Substitutions in a helical minibinder against an FHA domain-containing protein

The target, an FHA domain-containing protein from Actinomycetota: MEQEDGQRDLTRTINMGSLRPVSDQLSLLLDKTSQEERDVINALGEGSAMLISLSGPGKGARFLINSDRTVIGRAVESDIFLDDVTVSRKHAEVIRSGKSYSFKDSGSLNGTYLDGKISEQGQLHDGSELHIGKYRLHFFIGGRVRG

The starting binder, 90 residues long: SFKEFLAKFKNAIKKAFKKGVGKKKRAEEAKQYQDAKIGFEQFKVKINAEAKAKGKGALSEAEVYEKFQKTELFKKAKKLLEKLEKENNQ

In silico complex, binder last:
């Protein structure tokens, strides 16, 4: 049901989400998932995480993060292989340090966006969005109890 | 071991990529590789949670892998690996 007639405004949607507690934003993201996707996300153990595409051209792609360094790129050797000409061969890395996760852009041509903002690096939390090429990848930490 | 299985799978995909196989086929192969990897992790979490609920210790990776080999997910991944290895040797 459209709240505002004639407006297609992702910025307004993001703004409304930004006005909610973080747990509400994560809940709304999880509501977009299928039961199968939720089962996959919720079954992750501690020490693991996942990037998953929930919408757009790459929808359905999902990638386990279970090491201290995970390379993302268009090179087939990448730990997370993104078949997209706008993705650099070595585009970004996800870094696990203890129970914390971060990403670092590896000098990519087109950049890495964290929650809609181009970023060289940043912390990754449950529900964070990494946008790389055509892929909008949502980050989920294992060992969490979610609804 | 499952690690050895995954290494074979990734190497088979890499070899097929260098032979210039179509992009859609490589994308599907990469997806199947990730699904197997994720599936094993999920299976491991599930089976160890069941063991803990019965007052037993965690199963070794080898024990988990033996049980995982009976799943349809693993059988699907194994069939794809065998197909890739056959095609790569032609």
């Amino acid at each position: 049901m459209e709240q505002e007639d004639g407006q297609r405004d992702l910025t307004r949607t993001i703004n409304m989400g930004s006005l909610r507690p973080v747990s509400d934003q994560l809940s709304l993201l999880l509501d977009k998932t299928s039961q199968e996707e939720r089962d996959v996300i919720n079954a992750l153990g501690e020490g693991s995480a996942m990037l998953i595409s929930l919408s757009g051209p790459g929808k359905g792609a999902r990638f386990l993060i279970n090491s201290d360094r995970t390379v993302i790129g268009r090179a087939v050797e990448s730990d997370i292989f993104l078949d997209d000409v706008t993705v650099s061969r070595k585009h970004a890395e996800v870094i696990r340090s203890g129970k914390s996760y971060s990403f670092k852009d590896s000098g990519s041509l087109n950049g890495t966006y964290l929650d809609g903002k181009i970023s060289e690096q940043g912390q990754l939390h449950d529900g964070s969005e990494l946008h790389i090429g055509k892929y909008r990848l949502h980050f989920f930490i294992g060992g969490r109890v979610r609804g | 071991s499952f690690k050895e299985f995954l290494a074979k799978f990734k190497n088979a995909i890499k070899k097929a990529f260098k032979k210039g196989v179509g992009k859609k086929k490589r994308a599907e192969e990469a997806k199947q590789y990730q699904d197997a990897k994720i599936g094993f992790e999920q299976f491991k979490v599930k089976i160890n949670a069941e063991a803990k609920a019965k007052g037993k210790g965690a199963l070794s990776e080898a024990e988990v892998y033996e049980k995982f080999q009976k799943t349809e997910l693993f059988k699907k991944a194994k069939k794809l690996l065998e197909k890739l290895e056959k095609e790569n040797n032609q």

The site on the target had two neighboring parts. One was a largely nonpolar surface formed by helix residues Val40 and Ala43 and strand residues Met50, Phe63 and Leu64, bordered by Ser48 and Arg62. The other was an acidic stretch running from Val76 to Asp84. The binder started with helix 2 on the first part and helix 1 against the second. All structures and changes in binding described here came from computation, not experiment.

1. The K14E substitution reversed the charge of binder Lys14, which rested against target Val76 and Glu77 from helix 1. The mutant scored below the starting design. It could not be placed reliably on the target, plausibly because the new carboxylate was repelled by Glu77 and its acidic neighbors.

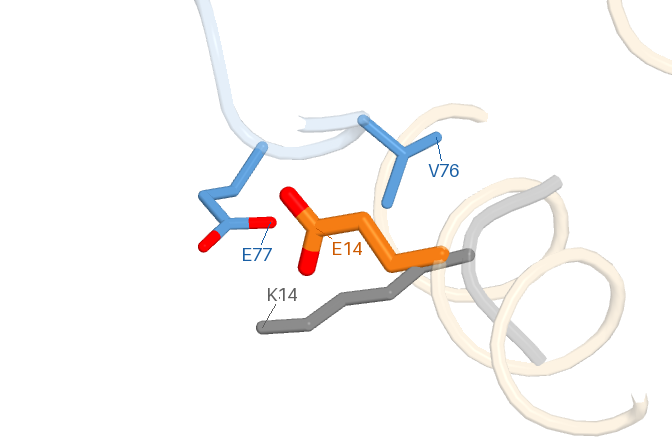
K14E beside target Val76 and Glu77, with the old side chain in gray, the new one in orange and target residues in blue. In every panel, a dashed line is a polar contact in that particular model; only those that persist from model to model count as bonds in the text.

2. Binder Lys10 formed a salt bridge with target Asp79 and hydrogen bonds to the backbone of Glu77 and Ser78. The predicted effect of K10R was negative. Arginine kept those backbone bonds and added one to Val76, but lost the salt bridge. Lysine's compact charged tip may have fitted this loop better than a broad guanidinium group.

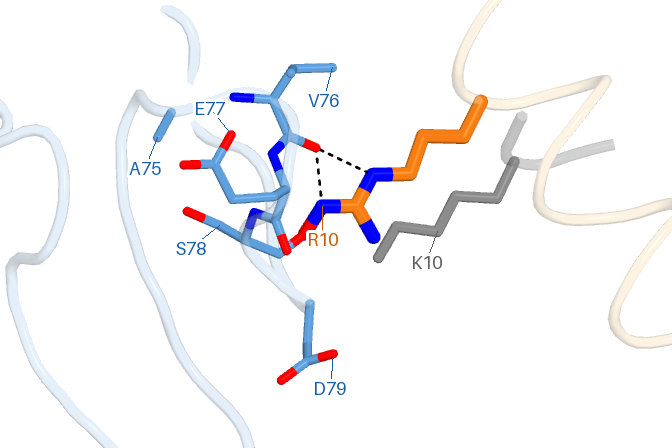
K10R with the target loop from Ala75 to Asp79.

3. I38L rearranged the branching of binder Ile38, which lay on target Met50, Arg62, Phe63 and Leu64. This mutant scored below the best design so far. Leucine reached Val40 but left Met50 and Phe63, and binder Gln34 lost its hydrogen bond to the Leu64 backbone. Shape apparently mattered here even when size and hydrophobicity were preserved.

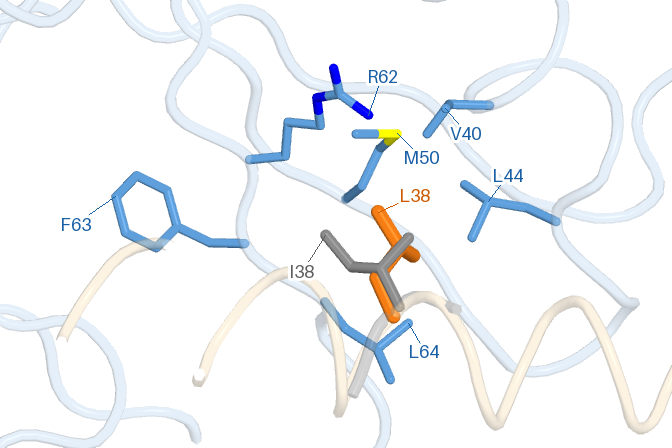
I38L among target Val40, Met50, Arg62, Phe63 and Leu64.

4. E41D removed one methylene from binder Glu41, which hydrogen-bonded to target Ser48 and leaned on Leu64. The predicted effect was strongly negative, and no dependable binding pose emerged. The shorter side chain probably covered Leu64 less well and held its charge too near the nonpolar surface.

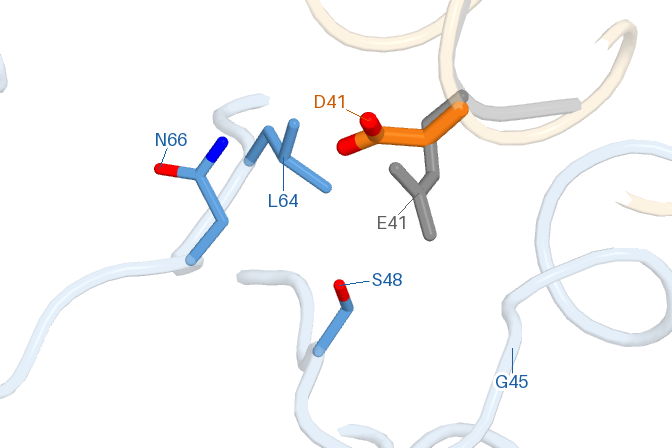
E41D, overlaid on the earlier design's pose, near target Ser48 and Leu64.

5. Binder Gln42 sat against Val40 and Ala43 on the target's helix, and Q42N shortened it while keeping the amide. The mutant came in below the best design so far. Its placement was uncertain, but asparagine would have offered less carbon surface to these two nonpolar residues.

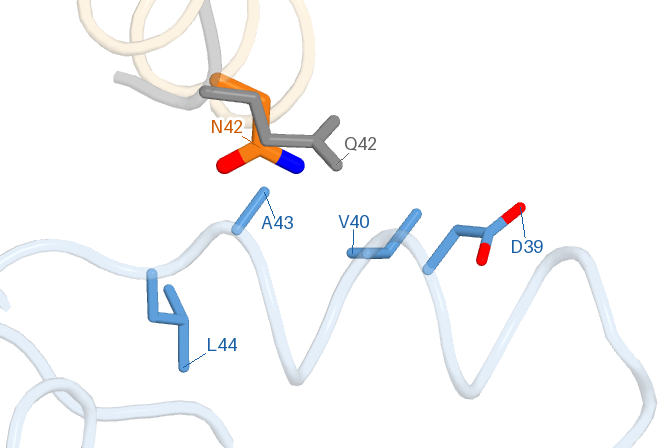
Q42N next to target Val40 and Ala43.

6. E85L put a hydrophobic residue in place of binder Glu85, which lay in helix 4 and had no lasting contact with the target. The predicted effect was negative. Leucine made no steady contact either, so the interface offered no explanation.

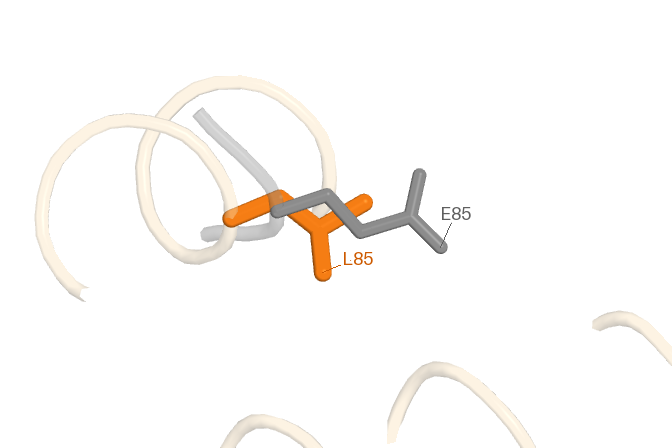
E85L, with no target residue near enough to be drawn.

7. Binder Ile13 only grazed target Val76, and I13Y gave it a large aromatic side chain. The mutant scored below the best design so far and had no trustworthy pose. The ring may have crowded the loop or disturbed the binder's own packing.

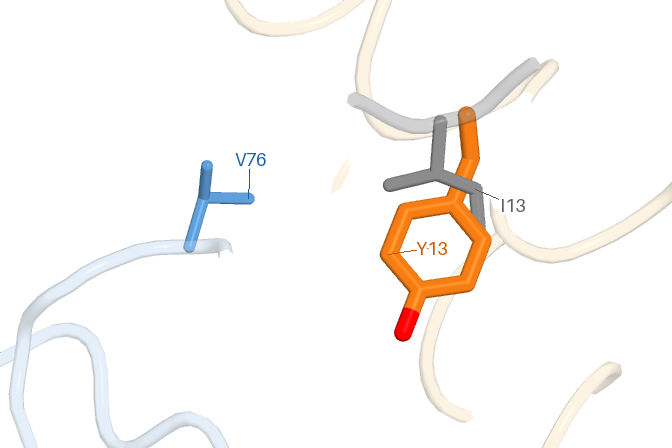
I13Y near target Val76.

8. I38Y brought tyrosine to the position where binder Ile38 touched target Met50, Arg62, Phe63 and Leu64. It scored far below the best design so far, with no well-defined arrangement of the two proteins. Together with the leucine result, this suggested a snug space that suited isoleucine and had little room for a ring.

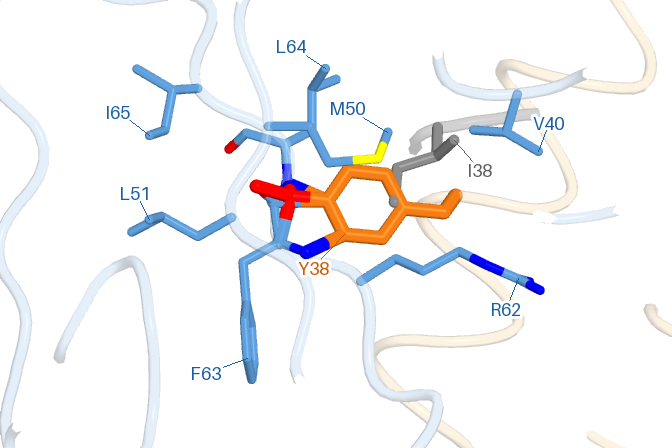
I38Y among target Met50, Arg62, Phe63 and Leu64.

9. Q34G removed the side chain of binder Gln34, which lay against target Phe63 and hydrogen-bonded to the backbone of Leu64 and Asp79. The predicted effect was large and negative. The binder's position became uncertain, probably because glycine left a gap in the interface and also weakened helix 2.

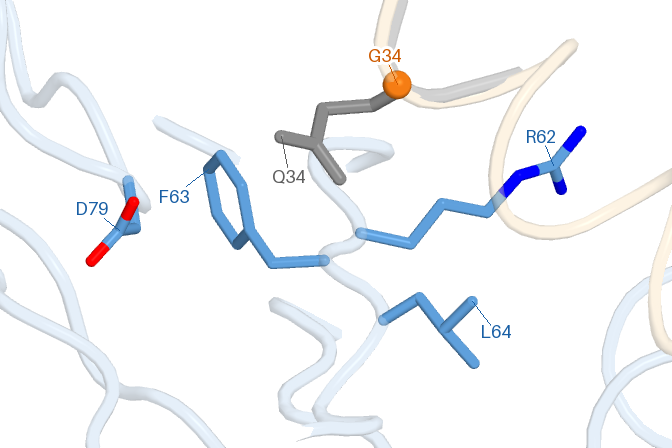
Q34G, overlaid on the earlier design's pose, with target Phe63, Leu64 and Asp79.

10. Binder Lys37 rested on target Leu64, and K37F exchanged it for phenylalanine. The mutant fell far below the best design so far and could not be positioned with confidence. A flexible lysine can lay its carbon chain on a leucine while its charge stays in water, an arrangement that a rigid ring perhaps could not mimic.

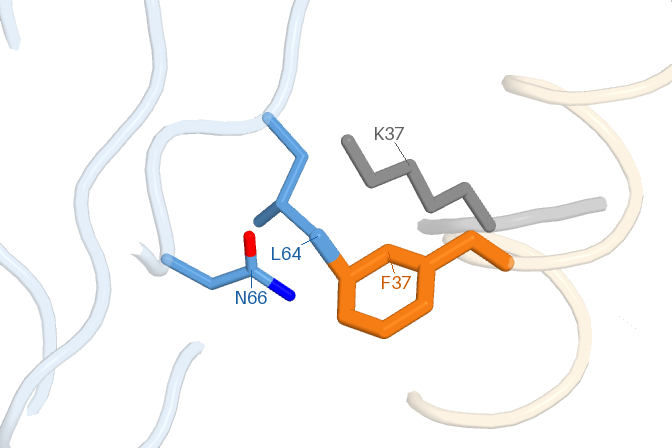
K37F beside target Leu64 and Asn66.

11. E41Q neutralized binder Glu41, the partner of target Ser48 and Leu64, without shortening it. The predicted effect was essentially neutral, and Glu41 was kept. Glutamine stayed on Leu64, although the Ser48 hydrogen bond was lost, as was the contact between binder Ile38 and target Phe63. Set beside E41D, this implied that length mattered more than charge or that hydrogen bond.

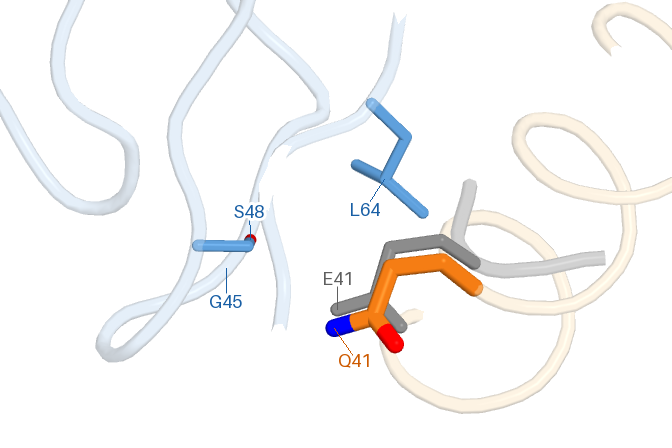
E41Q with target Gly45, Ser48 and Leu64.

12. Q42I placed a branched hydrocarbon where binder Gln42 met target Val40 and Ala43. The mutant scored far above the starting design and became the best design so far. Isoleucine touched the same two residues, and binder Phe17 gained a contact with target Asp83. Replacing a polar amide with a nonpolar group probably matched this patch better, consistent with the poor showing of asparagine.

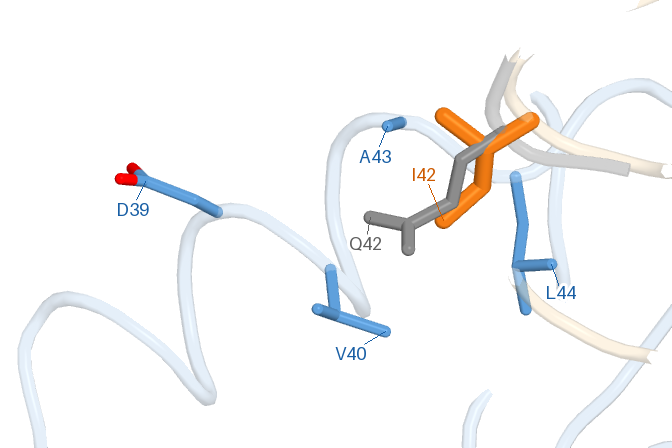
Q42I next to target Val40, Ala43 and Leu44.

13. E72K reversed the charge of binder Glu72, a helix 4 residue with no persistent target contact. Against the Q42I design, the predicted effect was positive, and the substitution was carried forward. Lysine also stayed clear of the target, so contacts did not account for the gain. A longer-range attraction to the acidic target was one untested possibility.

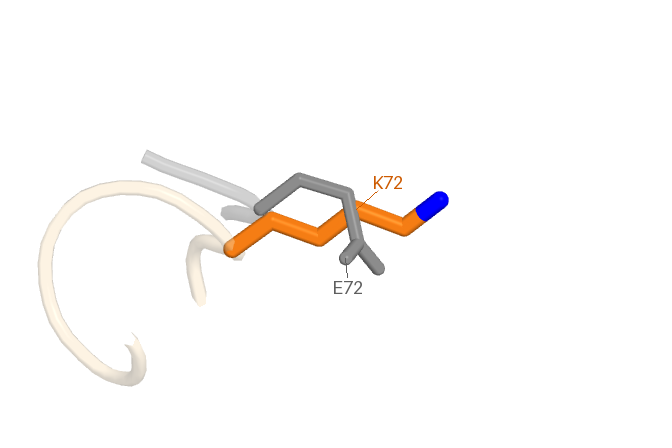
E72K, with no target residue within drawing range.

14. K31Q removed the charge of binder Lys31, which had been near the like-charged target Arg62 at the start but by now made no steady contact. The mutant scored about level with the best design so far and was not kept. Glutamine touched target Ala61 and Arg62 and hydrogen-bonded to the Arg62 backbone, so added contacts did not necessarily improve predicted binding.

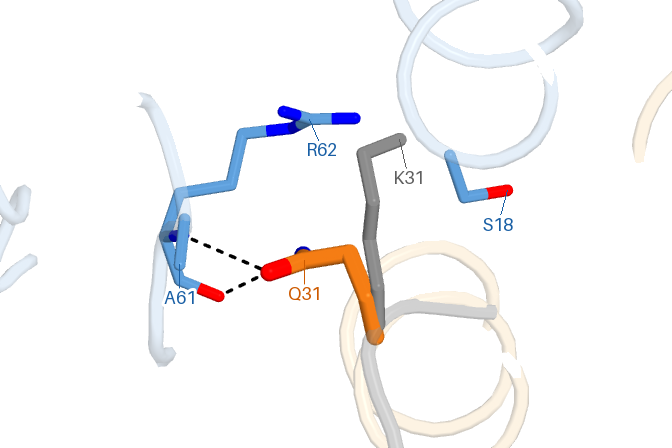
K31Q near target Ala61 and Arg62, with the old binder overlaid on the new pose.

15. Binder Asp35 formed a salt bridge with target Arg62, and D35N replaced its carboxylate with an amide. The predicted effect was negative. Asparagine still hydrogen-bonded to Arg62, which suggested that the charge attraction had been worth more than a neutral bond in this design.

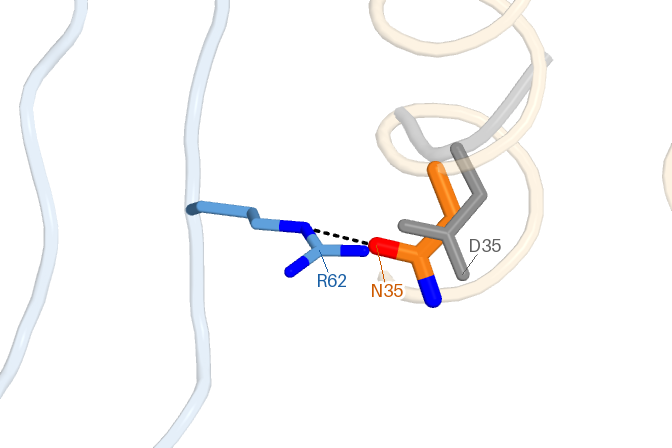
D35N facing target Arg62.

16. K14R exchanged one basic residue for another where binder Lys14 touched target Val76 and Glu77. There was no appreciable predicted effect, and lysine stayed. Arginine retained only the Val76 contact. Considered with K14E, the position seemed to care more about charge than about the shape of the charged group.

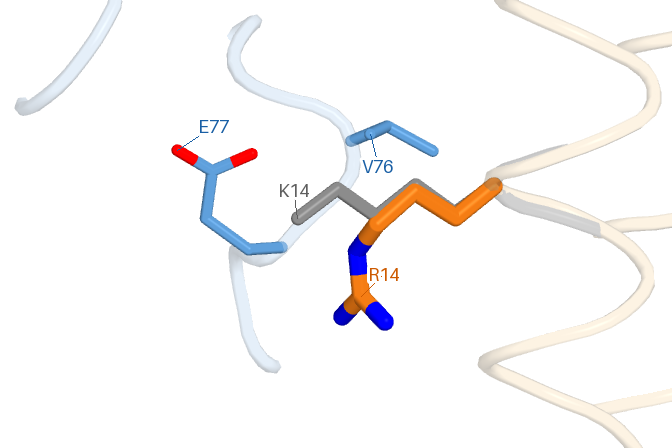
K14R beside target Val76 and Glu77.

17. Q34F put an aromatic ring in place of binder Gln34, which touched target Phe63 and bonded to the backbone of Leu64 and Asp79. The mutant scored above the best design so far and replaced it. Phenylalanine gave up those hydrogen bonds but nestled against Phe63, Ile80 and Phe81. Binder Lys10 and Ile13 also reached Phe81, and Arg26 met target Asp83, while the Asp35 salt bridge to Arg62 and the Ile42 contact with Val40 disappeared. The larger nonpolar contact probably outweighed these losses, and, like the glycine result, it pointed to a space that needed filling.

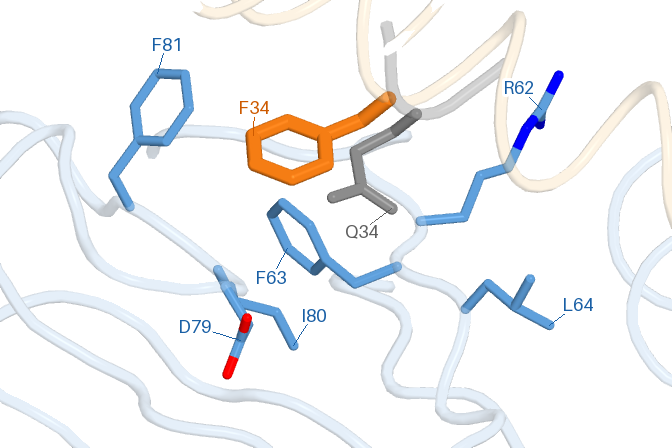
Q34F with target Phe63, Ile80, Phe81 and their neighbors.

The best design overall carried Q42I, E72K and Q34F, scored far above the start and had a confidently predicted interface: SFKEFLAKFKNAIKKAFKKGVGKKKRAEEAKQYFDAKIGFEIFKVKINAEAKAKGKGALSEAEVYEKFQKTKLFKKAKKLLEKLEKENNQ

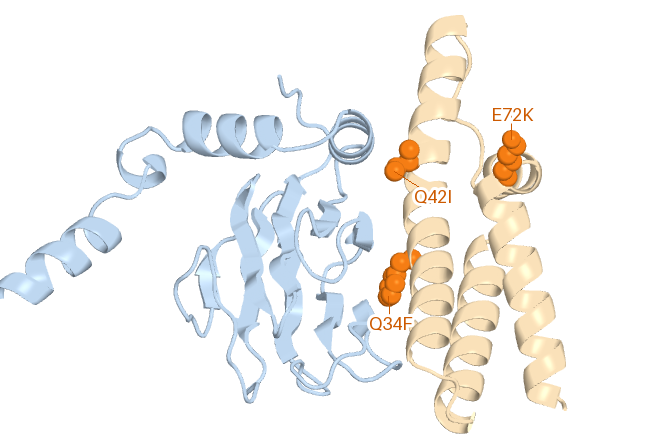
The final complex, with the target in pale blue, the binder in pale orange and the side chains that differ from the start as orange spheres.

The predictions favored a closely fitted nonpolar face on binder helix 2: phenylalanine at 34 against target Phe63, Ile80 and Phe81, isoleucine at 38 over Met50, Arg62 and Leu64, and isoleucine at 42 by Ala43. Long, flexible side chains suited the edge at Leu64, with lysine at binder position 37 and glutamate or glutamine at 41. In the final model, binder Lys10, Ile13, Phe17, Ala30 and Tyr33 also surrounded target Phe81.

Along the target's acidic stretch, the predictions favored lysine at binder position 10 and lysine or arginine at 14. Binder Lys23 and Arg26 paired with target Asp84 and Asp83, although neither was varied. Aspartate was preferred to asparagine at 35 while it still paired with Arg62, and lysine at 72 helped for unclear reasons. The computed results argued against an acid at 14, the aromatic rings tried at 13, 37 and 38, leucine at 38 or 85, and shortened side chains at 34, 41 and 42.